Interviewer: What chemical problem does this site pose?

Designer: A binder has to cover a helix and neighbouring strands where greasy side chains lie among acidic and basic ones, burying the former without stranding the charges. The target is an ADF-H domain-containing protein from Pichiaceae. All structures and binding outcomes here are computed, not measured.

Interviewer: The target sequence is: MEAQIYNIDSNTYEIKFEESEYPIDSINSLIEELPDNSPRFIILSYPFESKDGRKVNPLIFIYWRPSTSKQDNKMLFAGCLDLFKDQVSASKFIEIVDEEEFEDLVDQIMQ

The starting 65-residue minibinder is: MTEEEIFFEILRRFGEAFRELIAKVKDEEAREIIRRIGIKVIIELAKVMEEYFPSLAEEERRRRR

This is the structural model for those sequences.
């Protein structure tokens, strides 16, 4: 699996890829890269074998919106959400508001 | 609906409107330009809302005492 995290750059008016020091190749490493108090857009590539034996690699859009985020950040990301969906072509959209919800993520992807 | 919920809804509806309009445009260069305009509009609108309704920031300053 591979994940890319995106932020909003208010100076350039862009939804921009946010570089990480290490590859994000696990759910735990994704959680470690996410801020506790600010939203992010995430594109996740998650290869798995479907129930009928086919190998698939869906793109998943994860909207990280922790409840402790500042109101202006929540508003900004909520306003740009549909514009980011237009910028990417993900097969599933999943909203996550706390770390515990990542426990259900793999099940949601494979459905 | 509270004032915060109304502001949230305004921003969300602008985003939806831009997405719907972009979907009608075939030219990729034009789509990118309209998308950038949408992001700029949303950022500036959020700044205006914060300027007119600074009560959350003032509440935090008062609680520091």
């Amino acid at each position: 699996m591979e994940a890319q995290i995106y932020n909003i750059d208010s100076n350039t008016y862009e939804i921009k890829f946010e570089e990480s020091e290490y590859p994000i190749d696990s759910i735990n490493s994704l959680i470690e890269e996410l801020p506790d108090n600010s939203p992010r857009f995430i594109i996740l590539s998650y290869p798995f074998e479907s129930k009928d034996g086919r190998k698939v690699n869906p793109l998943i859009f994860i909207y990280w919106r922790p409840s402790t985020s500042k109101q202006d950040n929540k508003m900004l990301f909520a306003g740009c959400l549909d514009l980011f969906k237009d910028q990417v072509s993900a097969s599933k959209f999943i909203e996550i508001v706390d770390e515990e919800e990542f426990e259900d993520l793999v099940d949601q992807i494979m459905q | 609906m509270t004032e915060e919920e109304i502001f949230f809804e305004i921003l969300r509806r602008f985003g939806e409107a831009f997405r719907e309009l972009i979907a009608k445009v075939k030219d990729e260069e034009a789509r990118e330009i309209i998308r950038r305009i949408g992001i700029k509009v949303i950022i500036e609108l959020a700044k205006v809302m914060e300027e007119y309704f600074p009560s959350l920031a003032e509440e935090e300053r008062r609680r520091r005492r």

Characterise the combined effect of the binder changes Gly15Asn, Ile39Tyr and Ile42Phe.

Designer: Predicted binding suffers greatly, and no reliable pose emerges. Originally, Gly15 in helix 1 grazes target Gly79, Asp82 and Leu83. In helix 2, Ile39 rests on target Tyr13, Ile15 and Cys80, and Ile42 on target Gly79 and Cys80. Every replacement is larger, suggesting crowding, but none can be singled out.

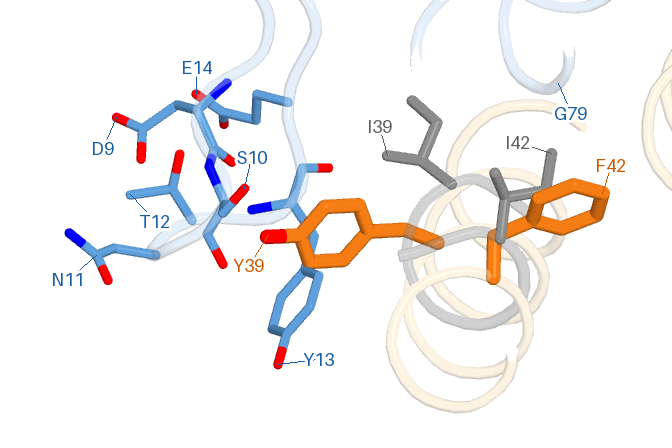
Ile39Tyr and Ile42Phe laid onto the earlier pose, with old side chains gray, new ones orange, and target residues including Tyr13, Glu14 and Gly79 blue. Throughout, dashed lines are the polar contacts of just the one model drawn; the text goes by what most predictions agree on, which may be fewer bonds.

Interviewer: Sort Gly15Arg alone: stronger binder, weaker binder, or no change?

Designer: A far weaker binder is predicted, again without a trustworthy pose. Arginine might pair with target Asp82, but glycine probably lets the helices approach too closely to fit a long side chain. The start remains the running best.

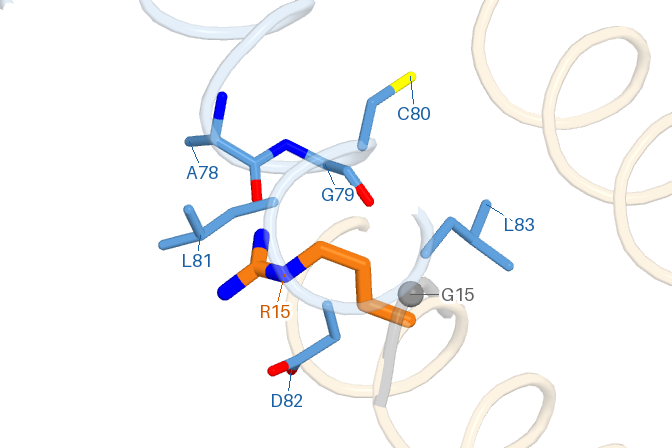
Gly15Arg laid onto the earlier pose, beside target Gly79, Asp82 and Leu83.

Interviewer: How does binding shift, if at all, with Phe8Glu?

Designer: It shifts sharply upward in the prediction. Phe8, in helix 1, lies against target Lys74, Met75 and Ala78. Glutamate keeps the Met75 and Ala78 contacts, while binder Glu4 gains a backbone hydrogen bond to target Gln71. An acid plausibly suits this lysine-bearing edge better than a bulky ring, though Glu8 forms no salt bridge in this candidate. It becomes the running best.

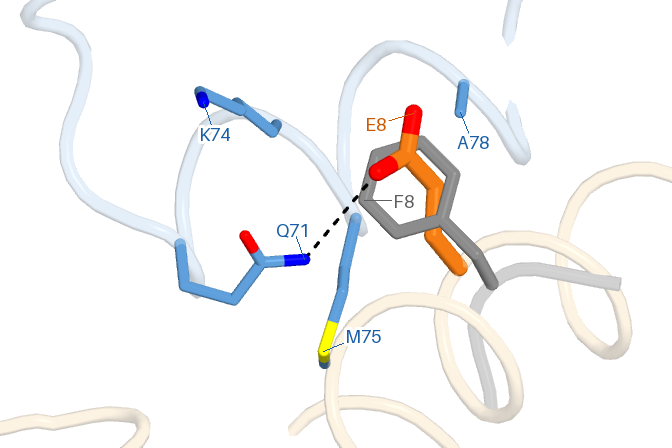
Phe8Glu beside target Gln71, Lys74, Met75 and Ala78.

Interviewer: Could Ala23Ser weaken the interaction?

Designer: Unlikely; it is expected to stay similar. Neither residue at this helix 1 position touches the target steadily, so the added hydroxyl has no evident partner there. Alanine stays.

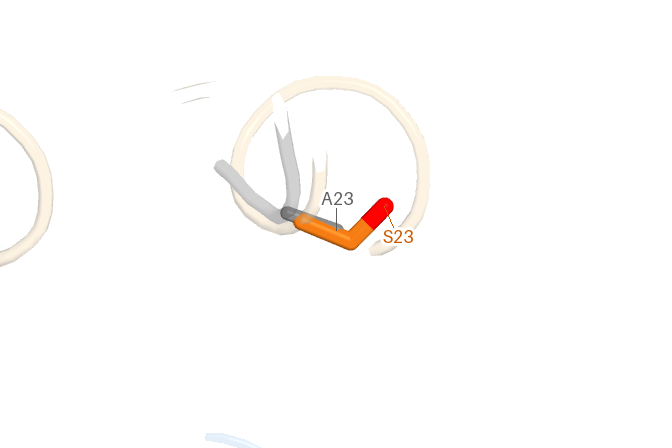
Ala23Ser, with no target residue close enough to draw.

Interviewer: Does Phe18Leu reduce binding?

Designer: No, predicted binding holds. Both side chains reach from helix 1 to target Leu83, suggesting that this hydrophobic contact needs no aromatic ring. With no clear gain, the change is not kept.

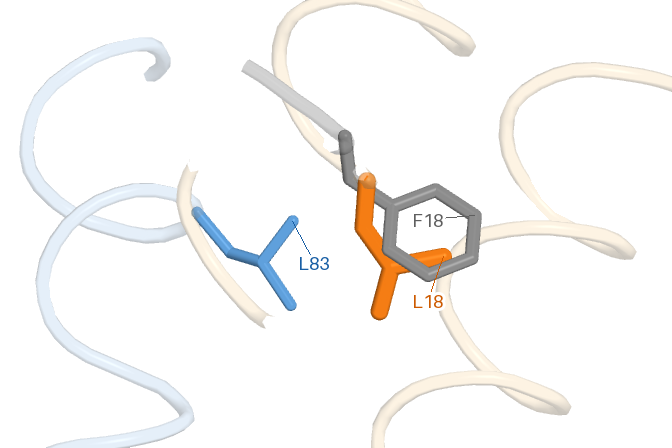
Phe18Leu beside target Leu83.

Interviewer: Does binding survive Glu8Asp, Glu44Asp and Glu59Gln intact?

Designer: No, it weakens in the model. Asp8 only skims target Lys74 and Ala78, where Glu8 sat against Met75 and Ala78. In helix 2, Asp44 loses glutamate's hydrogen bond and packing with target Tyr13. Position 59, in helix 3, has no steady contact either way. The shorter acids probably lack reach, though their effects cannot be separated.

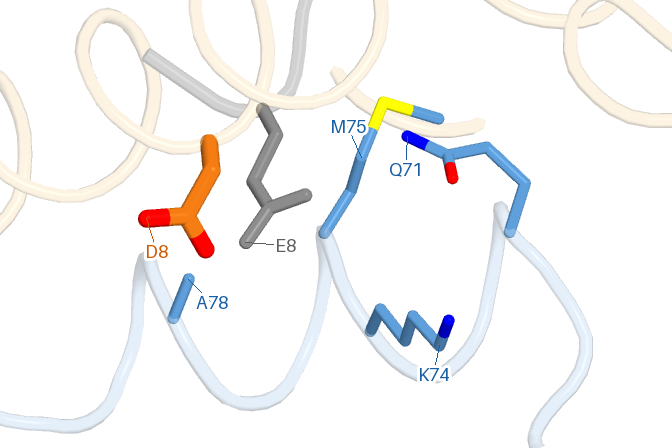
Glu8Asp beside target Lys74, Met75 and Ala78.

Interviewer: Characterise the effect of Glu4Arg, Ile39Val and Glu59Arg.

Designer: Unfavourable: modelled binding suffers. Early in helix 1, Arg4 still touches target Gln71, but the backbone hydrogen bond disappears. Val39 keeps target Tyr13 and Ile15 while trading greasy Leu83 for Glu14. Arg59 makes no lasting contact. Either loss could matter, and the running best stands.

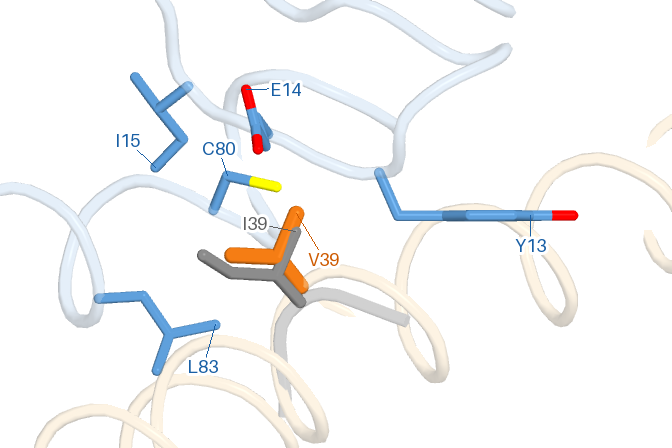
Ile39Val beside target Tyr13, Glu14, Ile15 and Leu83.

Interviewer: Where does a candidate with Leu11Phe, Arg36Lys and Phe53Leu belong: stronger, weaker or unchanged?

Designer: Essentially unchanged, by prediction. In helix 1, Phe11 keeps leucine's contact with target Met75 and adds Gly79, while binder Glu8 loses target Met75. Positions 36, in helix 2, and 53, in a loop, lack steady target contacts before and after. None of these changes is adopted here.

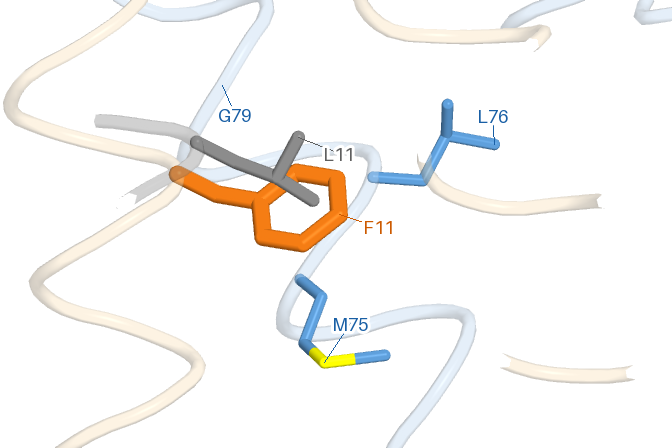
Leu11Phe beside target Met75, Leu76 and Gly79.

Interviewer: Which way, if any, does Ile22Lys move binding?

Designer: Downward, in the prediction. Ile22, in helix 1, only brushes target Leu83 and Asp86. Lysine forms a salt bridge with that aspartate, but binder Arg31 loses its own bridge to it. The new pair may merely replace an old one while sacrificing a hydrophobic side chain.

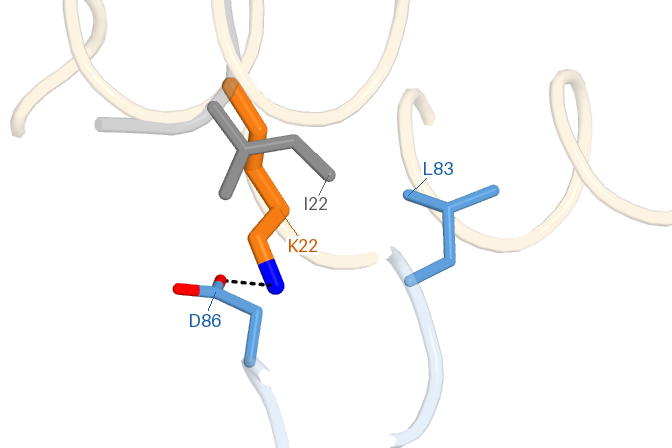
Ile22Lys beside target Leu83 and Asp86.

Interviewer: Could Arg12Phe, Ile42Arg and Ala46Ser weaken the interaction?

Designer: Yes, a severe weakening is predicted, with no dependable pose. Beforehand, Arg12 lightly touches target Ala78, Gly79 and Asp82, Ala46 grazes target Met75, and Ile42 covers target Gly79. Burying a long, charged arginine there is a plausible cause, but this candidate does not isolate it.

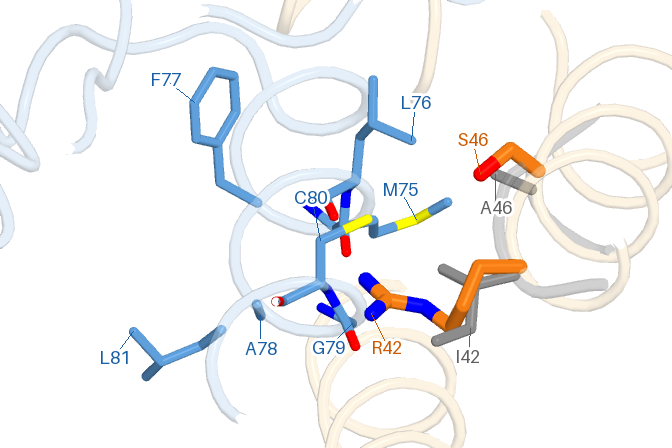
Ile42Arg and Ala46Ser laid onto the earlier pose, beside target Met75, Gly79 and Cys80.

Interviewer: Does Glu16Gln reduce binding?

Designer: No, computed binding holds. Glu16, in helix 1, scarcely reaches target Asp82, whereas neutral glutamine settles against it. Removing an acid near another acid seems to offer little here, so the change is left out.

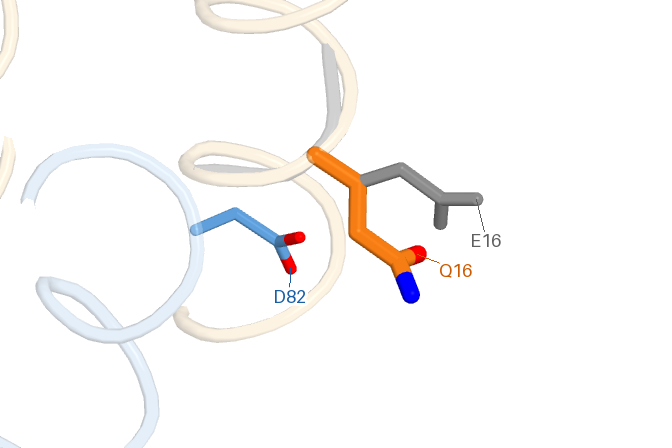
Glu16Gln beside target Asp82.

Interviewer: Does binding survive Leu11Phe, Glu16Arg and Met49Trp intact?

Designer: Yes, and it is predicted to improve. Arg16 makes a salt bridge with target Asp82. Phe11 and, from helix 2, Trp49 meet target Met75 as their predecessors did, but offer aromatic faces, which often suit methionine's sulfur. The credit belongs to the set, and all three join Glu8 in the running best.

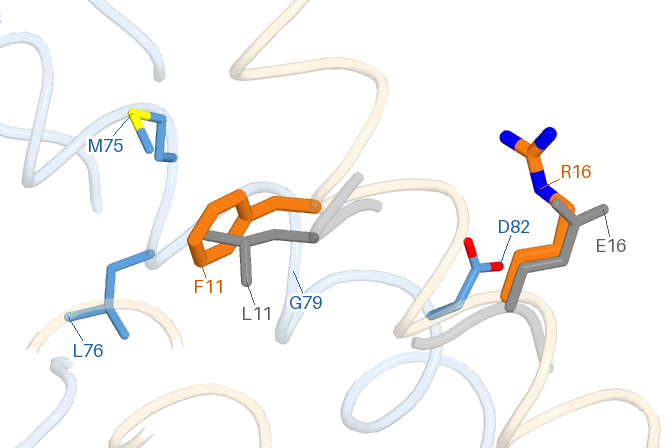
Leu11Phe and Glu16Arg beside target Met75, Gly79 and Asp82.

Interviewer: Characterise the effect of Ile43Met.

Designer: Predicted binding suffers. From helix 2, both residues touch target Ile8, Ser10, Tyr13 and Leu76, so those contacts do not explain it. Elsewhere, binder Lys47 loses a hydrogen bond to the backbone of target Ser10. Branched isoleucine may seat this region more firmly than flexible methionine.

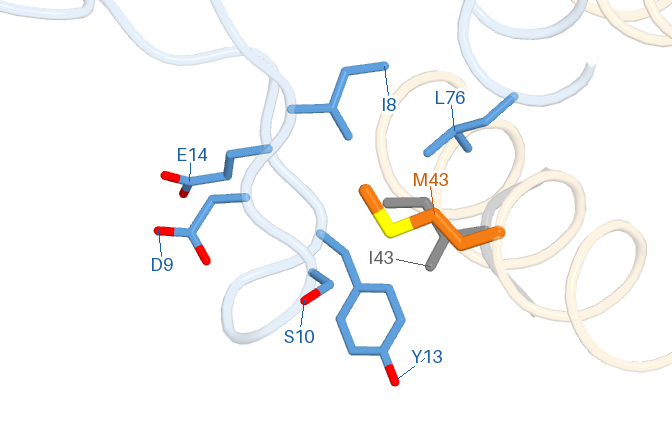
Ile43Met beside target Ile8, Ser10, Tyr13 and Leu76.

Interviewer: Sort Arg36Lys on its own: stronger, weaker or no change?

Designer: No appreciable change is predicted. The positive charge is conserved, and neither side chain holds a target contact in this setting. Arginine remains.

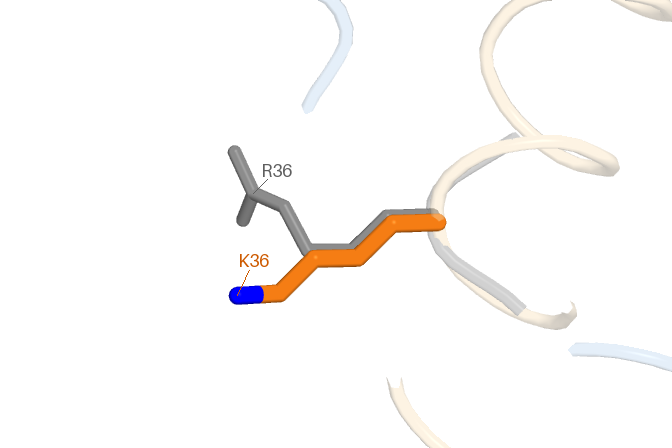
Arg36Lys, with no target residue near enough to show.

Interviewer: How does binding shift, if at all, with Phe11Met?

Designer: It shifts downward in the model. Methionine retains target Met75 and adds Ala78, but binder Lys47 loses its hydrogen bonds to target Ser10 and Tyr13. The ring may support the overall fit better, although Leu11Phe earlier appeared in a neutral combination, so its value may depend on its neighbours.

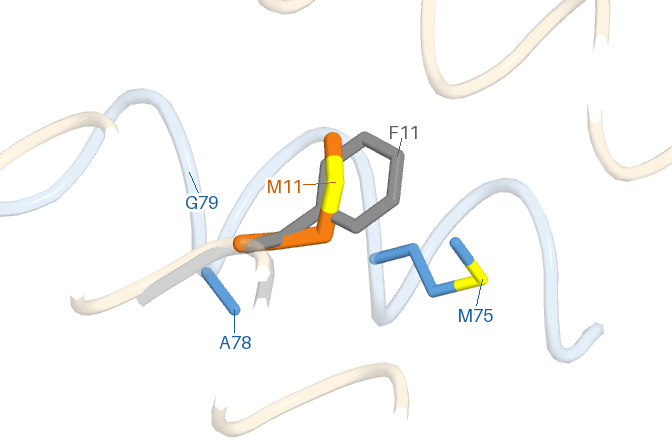
Phe11Met beside target Met75, Ala78 and Gly79.

Interviewer: Could Ile10Gly weaken the interaction?

Designer: Yes, that is the prediction. Neither residue steadily contacts the target, so the effect is presumably indirect: glycine favours helices poorly and may loosen helix 1. Consistent with that, binder Glu4 loses its hydrogen bond to target Gln71, and binder Glu8 its packing against target Lys74.

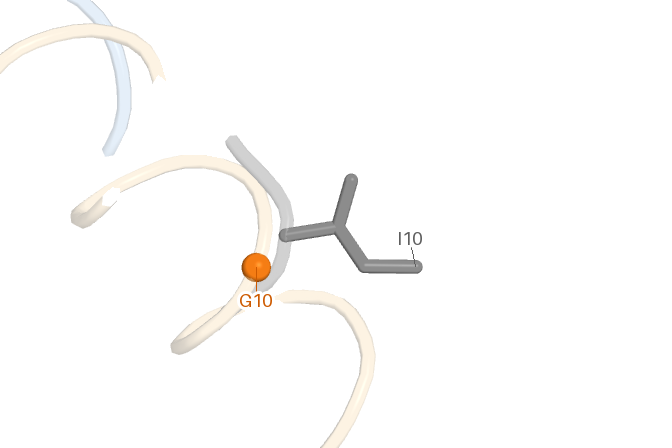
Ile10Gly, with no target residue within drawing range.

Interviewer: Does Arg16Gln reduce binding?

Designer: No, modelled binding holds. Glutamine gives up the salt bridge but still lies against target Asp82. Since Glu16Gln was also neutral, that bridge probably does not explain the earlier joint gain by itself. The running best keeps Arg16.

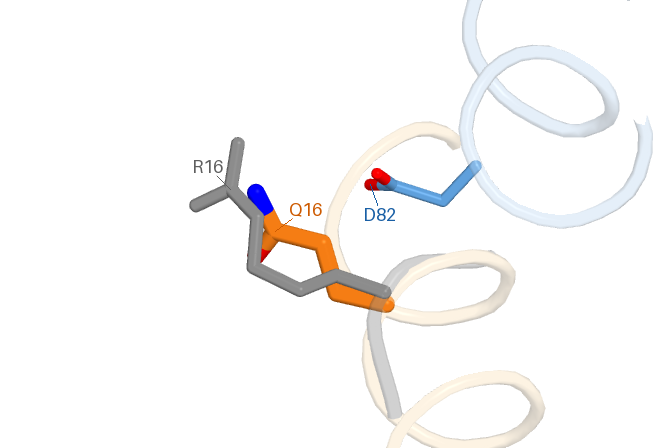
Arg16Gln beside target Asp82.

Interviewer: Does binding survive Ile42Gly intact?

Designer: No, it is predicted to weaken drastically. Ile42 covers target Gly79 and Cys80, whereas glycine merely brushes target Leu76. Because the target's glycine has no side chain, the binder probably must fill that space, and this change would leave a hollow and a floppier helix.

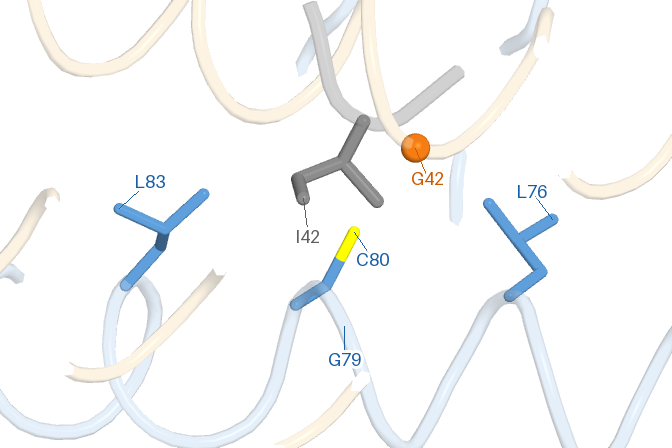
Ile42Gly beside target Leu76, Gly79, Cys80 and Leu83.

Interviewer: Which design is best overall?

Designer: The one carrying Phe8Glu, Leu11Phe, Glu16Arg and Met49Trp. Its predicted binding is far better than the start's, with a confidently modelled interface in which binder Glu8 forms a salt bridge with target Arg65.

Its sequence is: MTEEEIFEEIFRRFGRAFRELIAKVKDEEAREIIRRIGIKVIIELAKVWEEYFPSLAEEERRRRR

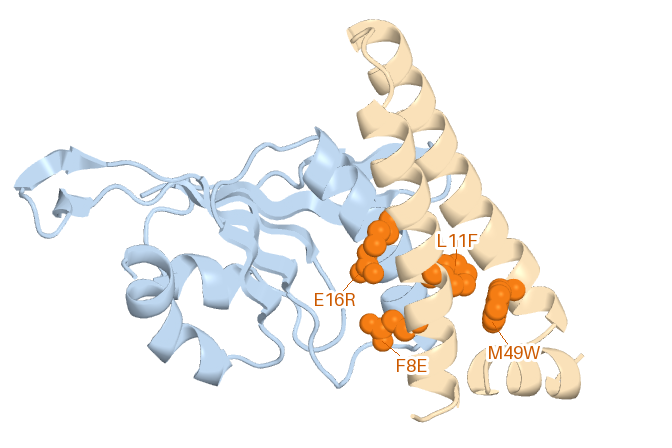
The final complex, with the target pale blue, the binder pale orange and side chains that differ from the start as orange spheres.

Interviewer: What does this target want from a binder?

Designer: The predictions favour a closely fitted hydrophobic centre: binder Ile42 over target Gly79 and Cys80, Ile43 against target Tyr13 and Leu76, and Ile39 between target Ile15 and Leu83. They favour aromatic Phe11 and Trp49 around target Met75, although tryptophan's share is not isolated. Phenylalanine or leucine serves at binder position 18, and tiny Gly15 suits the close approach of the helices.

Around the rim, they favour glutamate at binder position 8, near target Lys74 and Arg65, and probably the hydrogen bonds from Glu4 to target Gln71 and Glu44 to target Tyr13. Binder Arg19 and Arg35 pair with target Asp82 and Asp86, though neither is varied, while binder positions 16, 23 and 36 tolerate the alternatives tried.

They disfavour arginine at binder position 15, lysine at 22, methionine at 11 or 43, and glycine at 10 or 42. An added salt bridge is no assurance of better predicted binding; snug packing and well-supported helices appear to count for more.